Student: The target is the NIF system FeS cluster assembly NifU N-terminal domain-containing protein from unclassified Candidatus Rokubacteria.

Target sequence: MMREPDGVGEGEYPECMDLARVYLRVRRGRVVEARFQSYGCGPTIATSSAGTELITGAPLEELVELSSARVERAVGGLPEDRAHAAEVVSAAIRAAARDALGRMGRT

Starting minibinder: GLKRTYSIELVFRKGEDEATLRRPGLEIESEQEAIAIADREIAHLRSFGFELLERALSEEIVVLNN

Backbone model:
């Protein structure tokens, strides 16, 4: 959990009840810190950690369209029956990046 | 009738990040199997740098009314 994040996003996979929540701190349009909360299976939790590491240092504009394939590569690959972990996490990151960009446009 | 299940809940921390792993409603025959599953999950997340904070293993007997 992050106090006063610059962007927050969530991803979920209803069939498995997995949840990832991503918090971003942003400076000069780049992520300087990423944190997460995760609930569900081991692969989703591991992927949340790898995903937040992947995006640290990245410009927000690249993260708005972050693919699940990029996240899957960051965690070292996922079995086919666990591919949802990458989608849950990438969705959370995309949402957090959009939230951060929206907040910056308002302020 | 009756249905016996096991549930596993593991709370982890990595730095300031927290995660909860749940395996509810496992239809397995013994507590020993539940411990083995939990140990495997713990080892997996430890390889990603997580620390275990809490471990809960429980057996539930569910009455099936339908």
């Amino acid at each position: 959990m992050m106090r006063e994040p610059d962007g927050v996003g969530e991803g979920e996979y209803p069939e498995c009840m997995d949840l990832a929540r991503v918090y971003l701190r942003v400076r000069r349009g780049r992520v300087v810190e990423a944190r997460f909360q995760s609930y569900g299976c081991g692969p989703t939790i591991a992927t949340s950690s790898a995903g937040t590491e992947l995006i640290t240092g990245a410009p927000l504009e690249e993260l708005v369209e972050l693919s699940s394939a990029r996240v899957e590569r960051a965690v070292g690959g996922l079995p086919e029956d666990r591919a949802h972990a990458a989608e849950v996490v990438s969705a959370a990151i995309r949402a957090a990046a959009r939230d951060a960009l929206g907040r910056m446009g308002r302020t | 009738g009756l249905k016996r299940t096991y549930s596993i809940e593991l709370v982890f921390r990595k730095g300031e990040d927290e995660a909860t792993l749940r395996r509810p409603g496992l239809e397995i025959e013994s507590e020993q199997e539940a411990i083995a599953i939990a140990d495997r999950e713990i080892a997996h997340l430890r390889s990603f740098g997580f620390e275990l904070l809490e471990r809960a293993l429980s057996e539930e007997i569910v009455v099936l009314n339908n």

Tutor: Every structure and binding outcome here comes from a model, not from a measurement.

Student: In the first round, is it gain, loss or no change from the binder's K14→E?

Tutor: A predicted loss. K14, on the binder's first strand, hydrogen-bonds to target S49 and forms a salt bridge with E53. Glutamate keeps the hydrogen bond but puts two negative charges together, probably turning attraction into repulsion. The starting design remains our baseline.

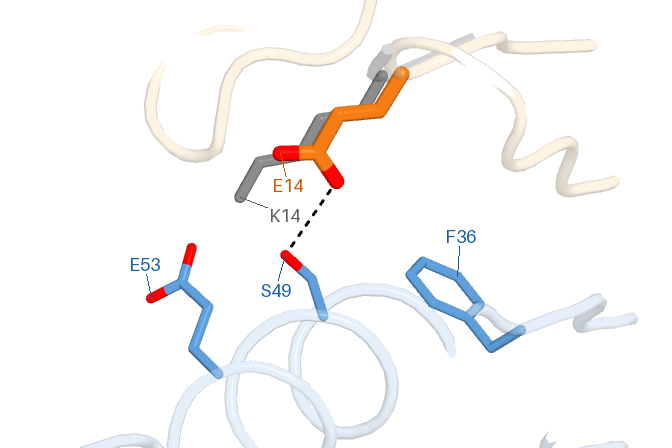
K14→E near target F36, S49 and E53, with the old side chain gray, the new one orange and target residues blue. Here and below, any dashes link polar atoms that lie close in one sampled model; a bond that most other predictions lack is treated as absent in the text.

Student: If we make E16→M, do we lose affinity?

Tutor: No, predicted affinity is about the same. This loop residue gives up a salt bridge with target R35 and a backbone hydrogen bond with M1, but still rests against R35. Binder L45 also picks up target G42, which may compensate. We keep E16.

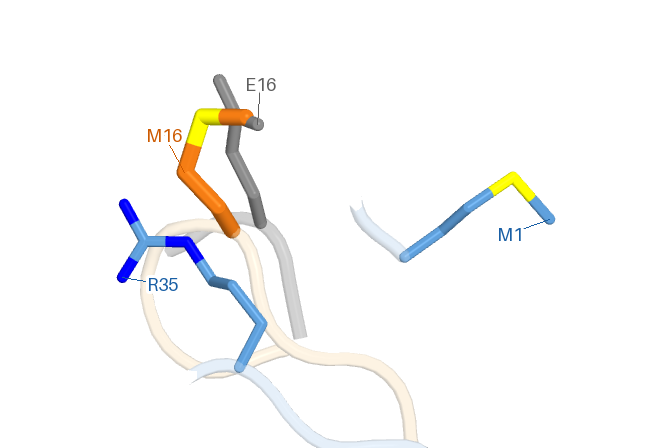
E16→M beside target M1 and R35.

Student: What happens to binding in the variant with L21→E and F50→K?

Tutor: It likely drops sharply, and the model cannot place the binder reliably. L21, on the second strand, covers target C41, G42 and I45, while F50, in a loop, covers F36, I45 and S49. Charges probably suit this largely nonpolar surface poorly, though we cannot divide the blame.

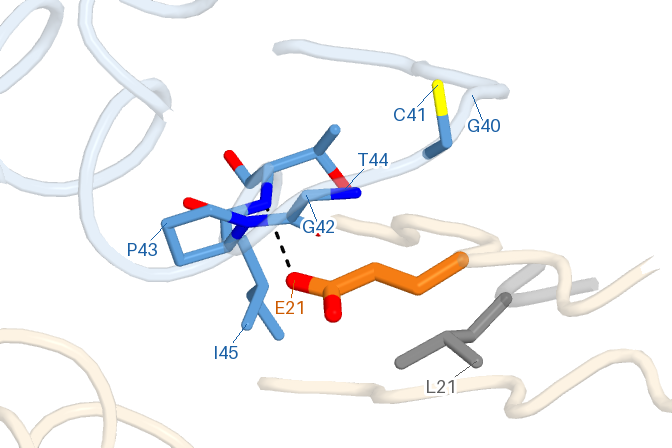
L21→E with target G40 through I45.

Student: What's the verdict on E16→L?

Tutor: Neutral, with modelled binding about unchanged. Like methionine, leucine loses the salt bridge and the M1 bond but stays against target R35. Contact with arginine's long side chain seems to be enough here. The baseline stands.

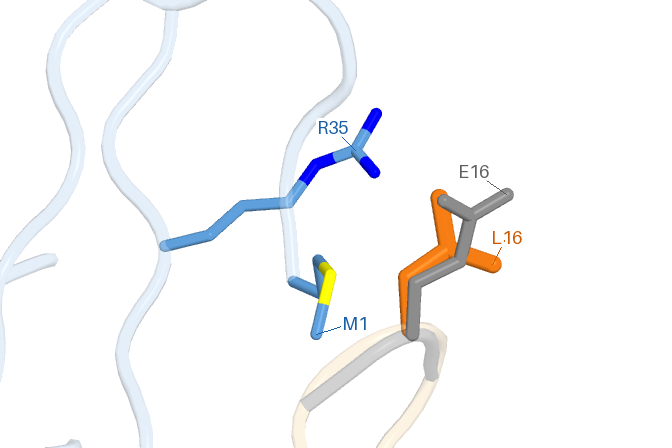
E16→L beside target M1 and R35.

Student: Gain, loss or no change from L21→T?

Tutor: A large predicted loss, with no dependable bound arrangement. Threonine is shorter and more polar than leucine, and probably cannot cover target C41, G42 and I45. So disturbing this position alone is enough to undo the modelled interface.

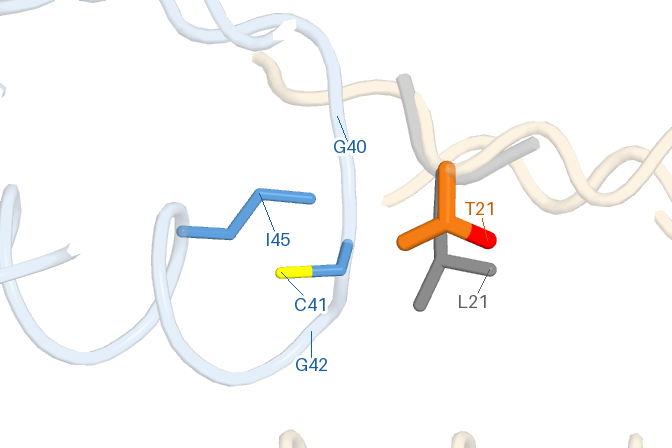
L21→T near target G40, C41, G42 and I45.

Student: Does E18→Q cost us affinity?

Tutor: No, computed affinity holds. E18, on the second strand, makes a backbone hydrogen bond with target S38, whereas glutamine only grazes F36, Q37 and S38. Contact with target G42 also passes from binder L21 to L45. The charge appears unimportant, but with no gain we keep E18.

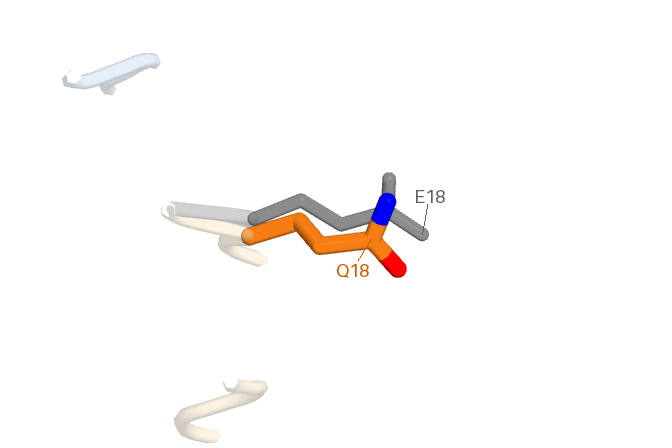
E18→Q, with no target residue close enough to be drawn.

Student: How does binding change in the D17→T variant?

Tutor: It likely falls a long way, and the binder's placement becomes uncertain. D17, on the second strand, lies against target R35 and F36 and hydrogen-bonds to the F36 backbone. Threonine branches right next to its own backbone and may lack the shape or reach for that bond.

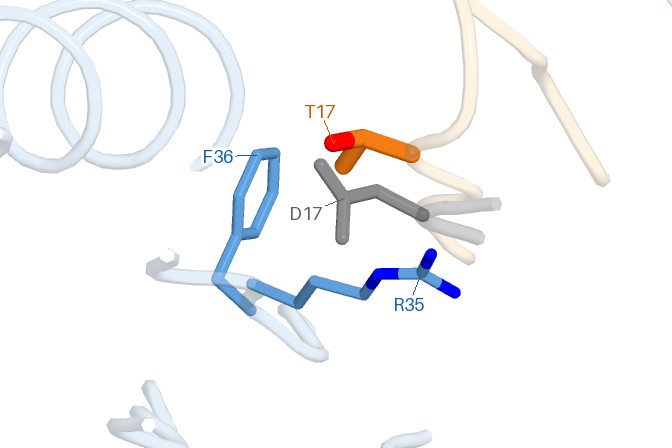
D17→T beside target R35 and F36.

Student: What's the verdict on L45→A?

Tutor: Strongly unfavourable in the prediction, which finds no convincing complex. L45 extends from the binder's helix onto I45 and A46 in a target helix. Alanine's single methyl group probably leaves a gap there.

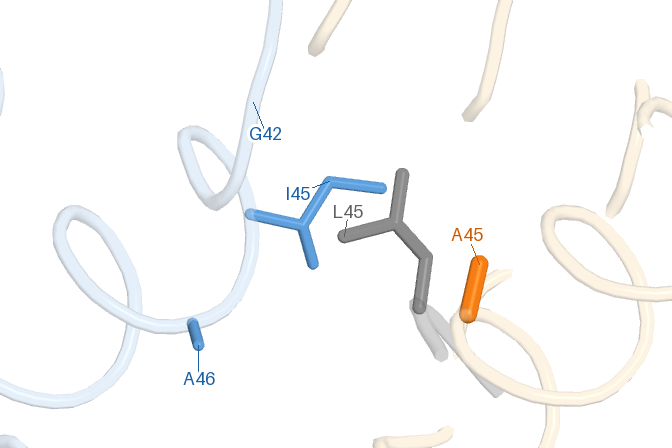
L45→A facing target G42, I45 and A46.

Student: Gain, loss or no change from A19→L?

Tutor: A large predicted loss, without a reliable fit. A19, on the second strand, nestles against target S38 and I45. Leucine is also nonpolar, so the likely problem is size: it may hold the strand away from the target.

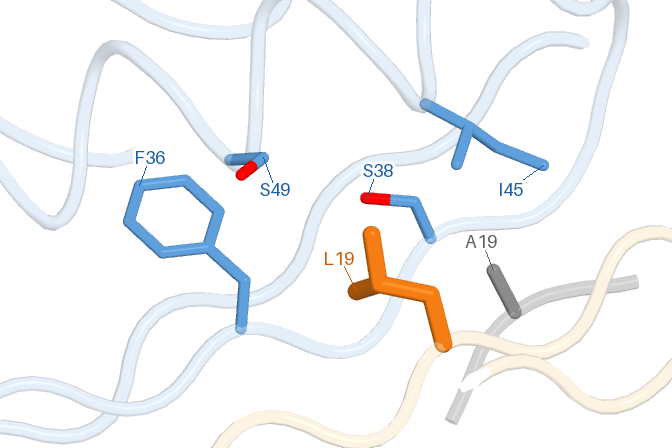
A19→L among target F36, S38, I45 and S49.

Student: If we make A19→Y, do we lose affinity?

Tutor: Yes, predicted affinity falls steeply, and again no trustworthy complex emerges. Tyrosine's ring needs far more room than alanine takes beside target S38 and I45. Both replacements point to a tight space.

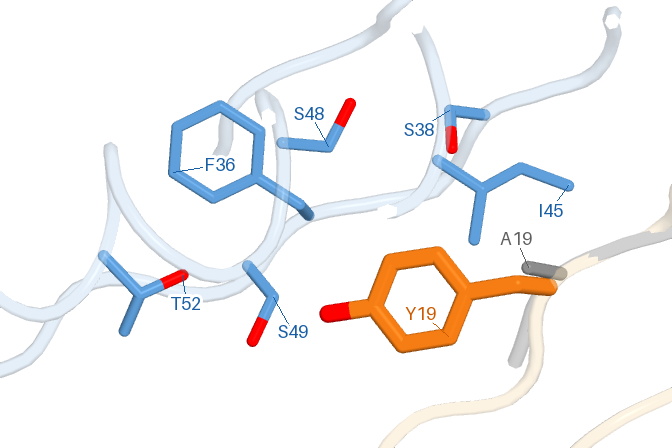
A19→Y among target F36, S38, I45, S48, S49 and T52.

Student: What happens to binding with D17→N?

Tutor: It likely goes up, and this becomes the baseline. Asparagine keeps the contacts with target R35 and F36 and the hydrogen bond to the F36 backbone, so the contacts alone don't explain the gain. Unlike threonine, it preserves aspartate's shape, and its amide can donate a hydrogen bond, which could suit a backbone carbonyl.

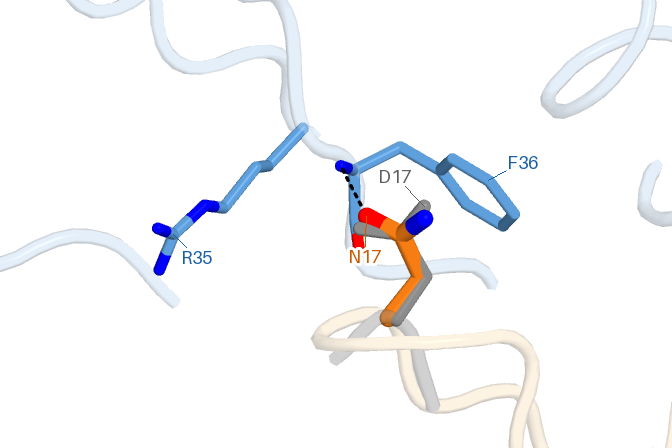
D17→N beside target R35 and F36.

Student: What's the verdict on A34→L with F48→W?

Tutor: Favourable: predicted binding improves, and both join N17 in the baseline. Both sit in the binder's helix. Position 34 has no lasting target contact before or after. Tryptophan keeps phenylalanine's contacts with target A46 and V75 and adds A50, while binder E18 gains a backbone hydrogen bond with F36. Wider nonpolar coverage is a plausible cause, but neither replacement appears alone, so neither can take the credit.

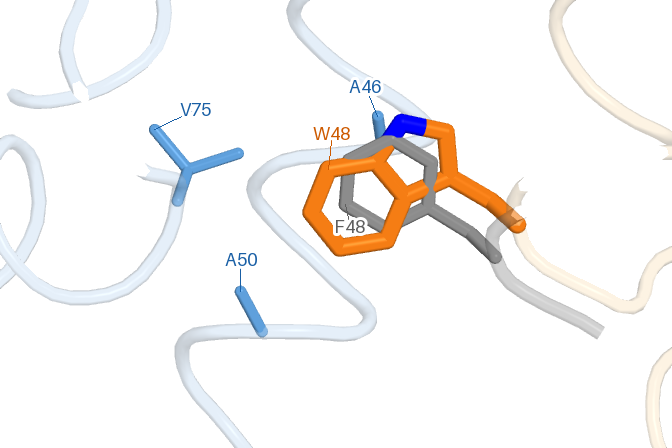
F48→W against target A46, A50 and V75.

Student: Gain, loss or no change from L21→M?

Tutor: A predicted loss. In this baseline leucine touches target C41 and I45, but methionine touches only C41, and binder R22 loses its backbone hydrogen bond with G40. Being nonpolar is apparently not enough, and leucine's branched shape may help seat the strand. L21 stays.

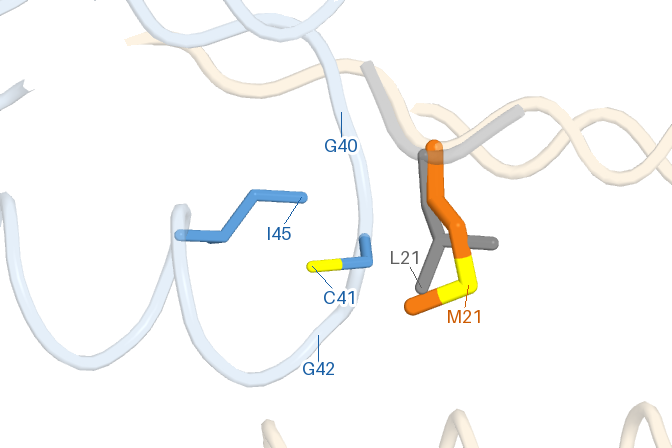
L21→M near target G40, C41, G42 and I45.

Student: If we combine E16→D and N17→T, do we lose affinity?

Tutor: Yes, heavily in the model, which no longer settles on a placement. E16 pairs with target R35, and N17 bonds to the F36 backbone. The shorter aspartate might reach R35 less well, but threonine at 17 already caused a similar collapse alone, making it the likelier cause.

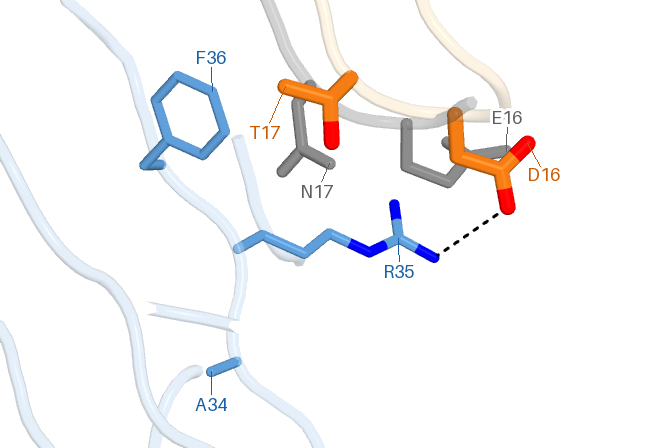
E16→D and N17→T near target A34, R35 and F36.

Student: What happens to binding in the H44→I variant?

Tutor: It likely weakens greatly. H44, in the binder's helix, only brushes target G42, P43 and A46, and isoleucine makes no consistent contact. Losing so little hardly explains such a drop. Perhaps isoleucine's branching near the backbone disturbs the helix or its packing.

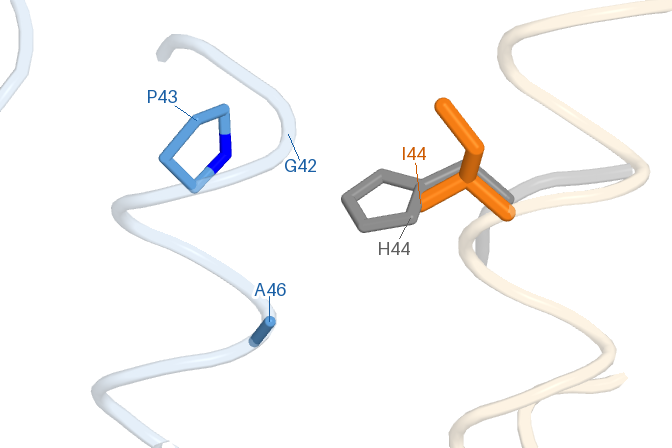
H44→I near target G42, P43 and A46.

Student: What's the verdict on R22→V?

Tutor: Favourable, with stronger predicted binding, so V22 enters the baseline. Arginine's contact here on the second strand is a backbone hydrogen bond with target G40. Valine keeps it and adds packing against Y39 and G40. That packing, along with valine's preference for strands, probably steadies the pairing.

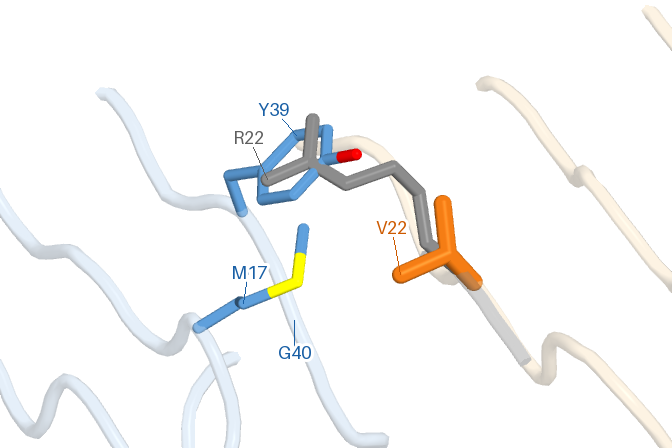
R22→V near target M17, Y39 and G40.

Student: Gain, loss or no change from H44→F?

Tutor: Essentially no predicted change. Phenylalanine settles onto target G42, P43 and A46, which histidine only skims, but binder L21 loses G42 and binder L45 loses A46. These shifts may cancel. A flat ring seems tolerated where isoleucine is not, and we keep H44.

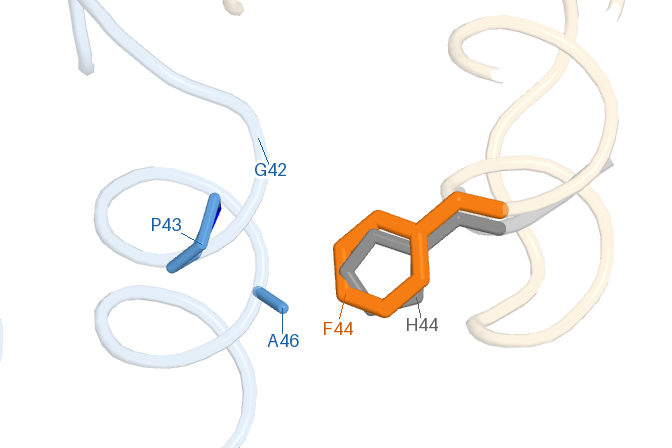
H44→F near target G42, P43 and A46.

Student: Which design is best overall?

Tutor: The baseline carrying D17→N, R22→V, A34→L and F48→W. It is predicted to bind far better than the start, with a confidently modelled interface.

Final sequence: GLKRTYSIELVFRKGENEATLVRPGLEIESEQELIAIADREIAHLRSWGFELLERALSEEIVVLNN

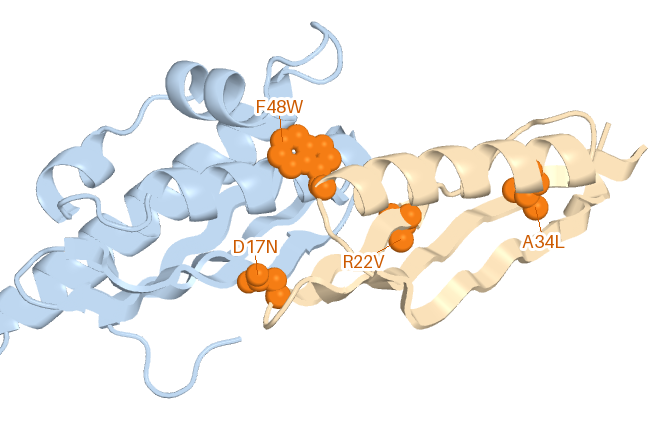
The whole final complex, with the target pale blue, the binder pale orange and side chains that differ from the start as orange spheres.

Student: What does this target want from a binder?

Tutor: The predictions favor a strand that pairs with the target's exposed backbone, binder positions 18, 20 and 22 bonding to F36, S38 and G40. Along that strand, they favor asparagine at 17 for the F36 backbone, a small alanine at 19, leucine at 21 and valine at 22 against target Y39.

Beside the strand, they favor nonpolar coverage. Binder L21, L45 and F50 surround target I45, and W48, adopted together with L34, spans target A46, A50 and V75. A positive charge at binder position 14 suits target E53, while positions 16 and 18 tolerate some uncharged replacements.

They argue against a negative charge at binder position 14, threonine at 17, bulk at 19, shorter, polar or unbranched substitutes for L21, isoleucine at 44 and trimming L45 to alanine.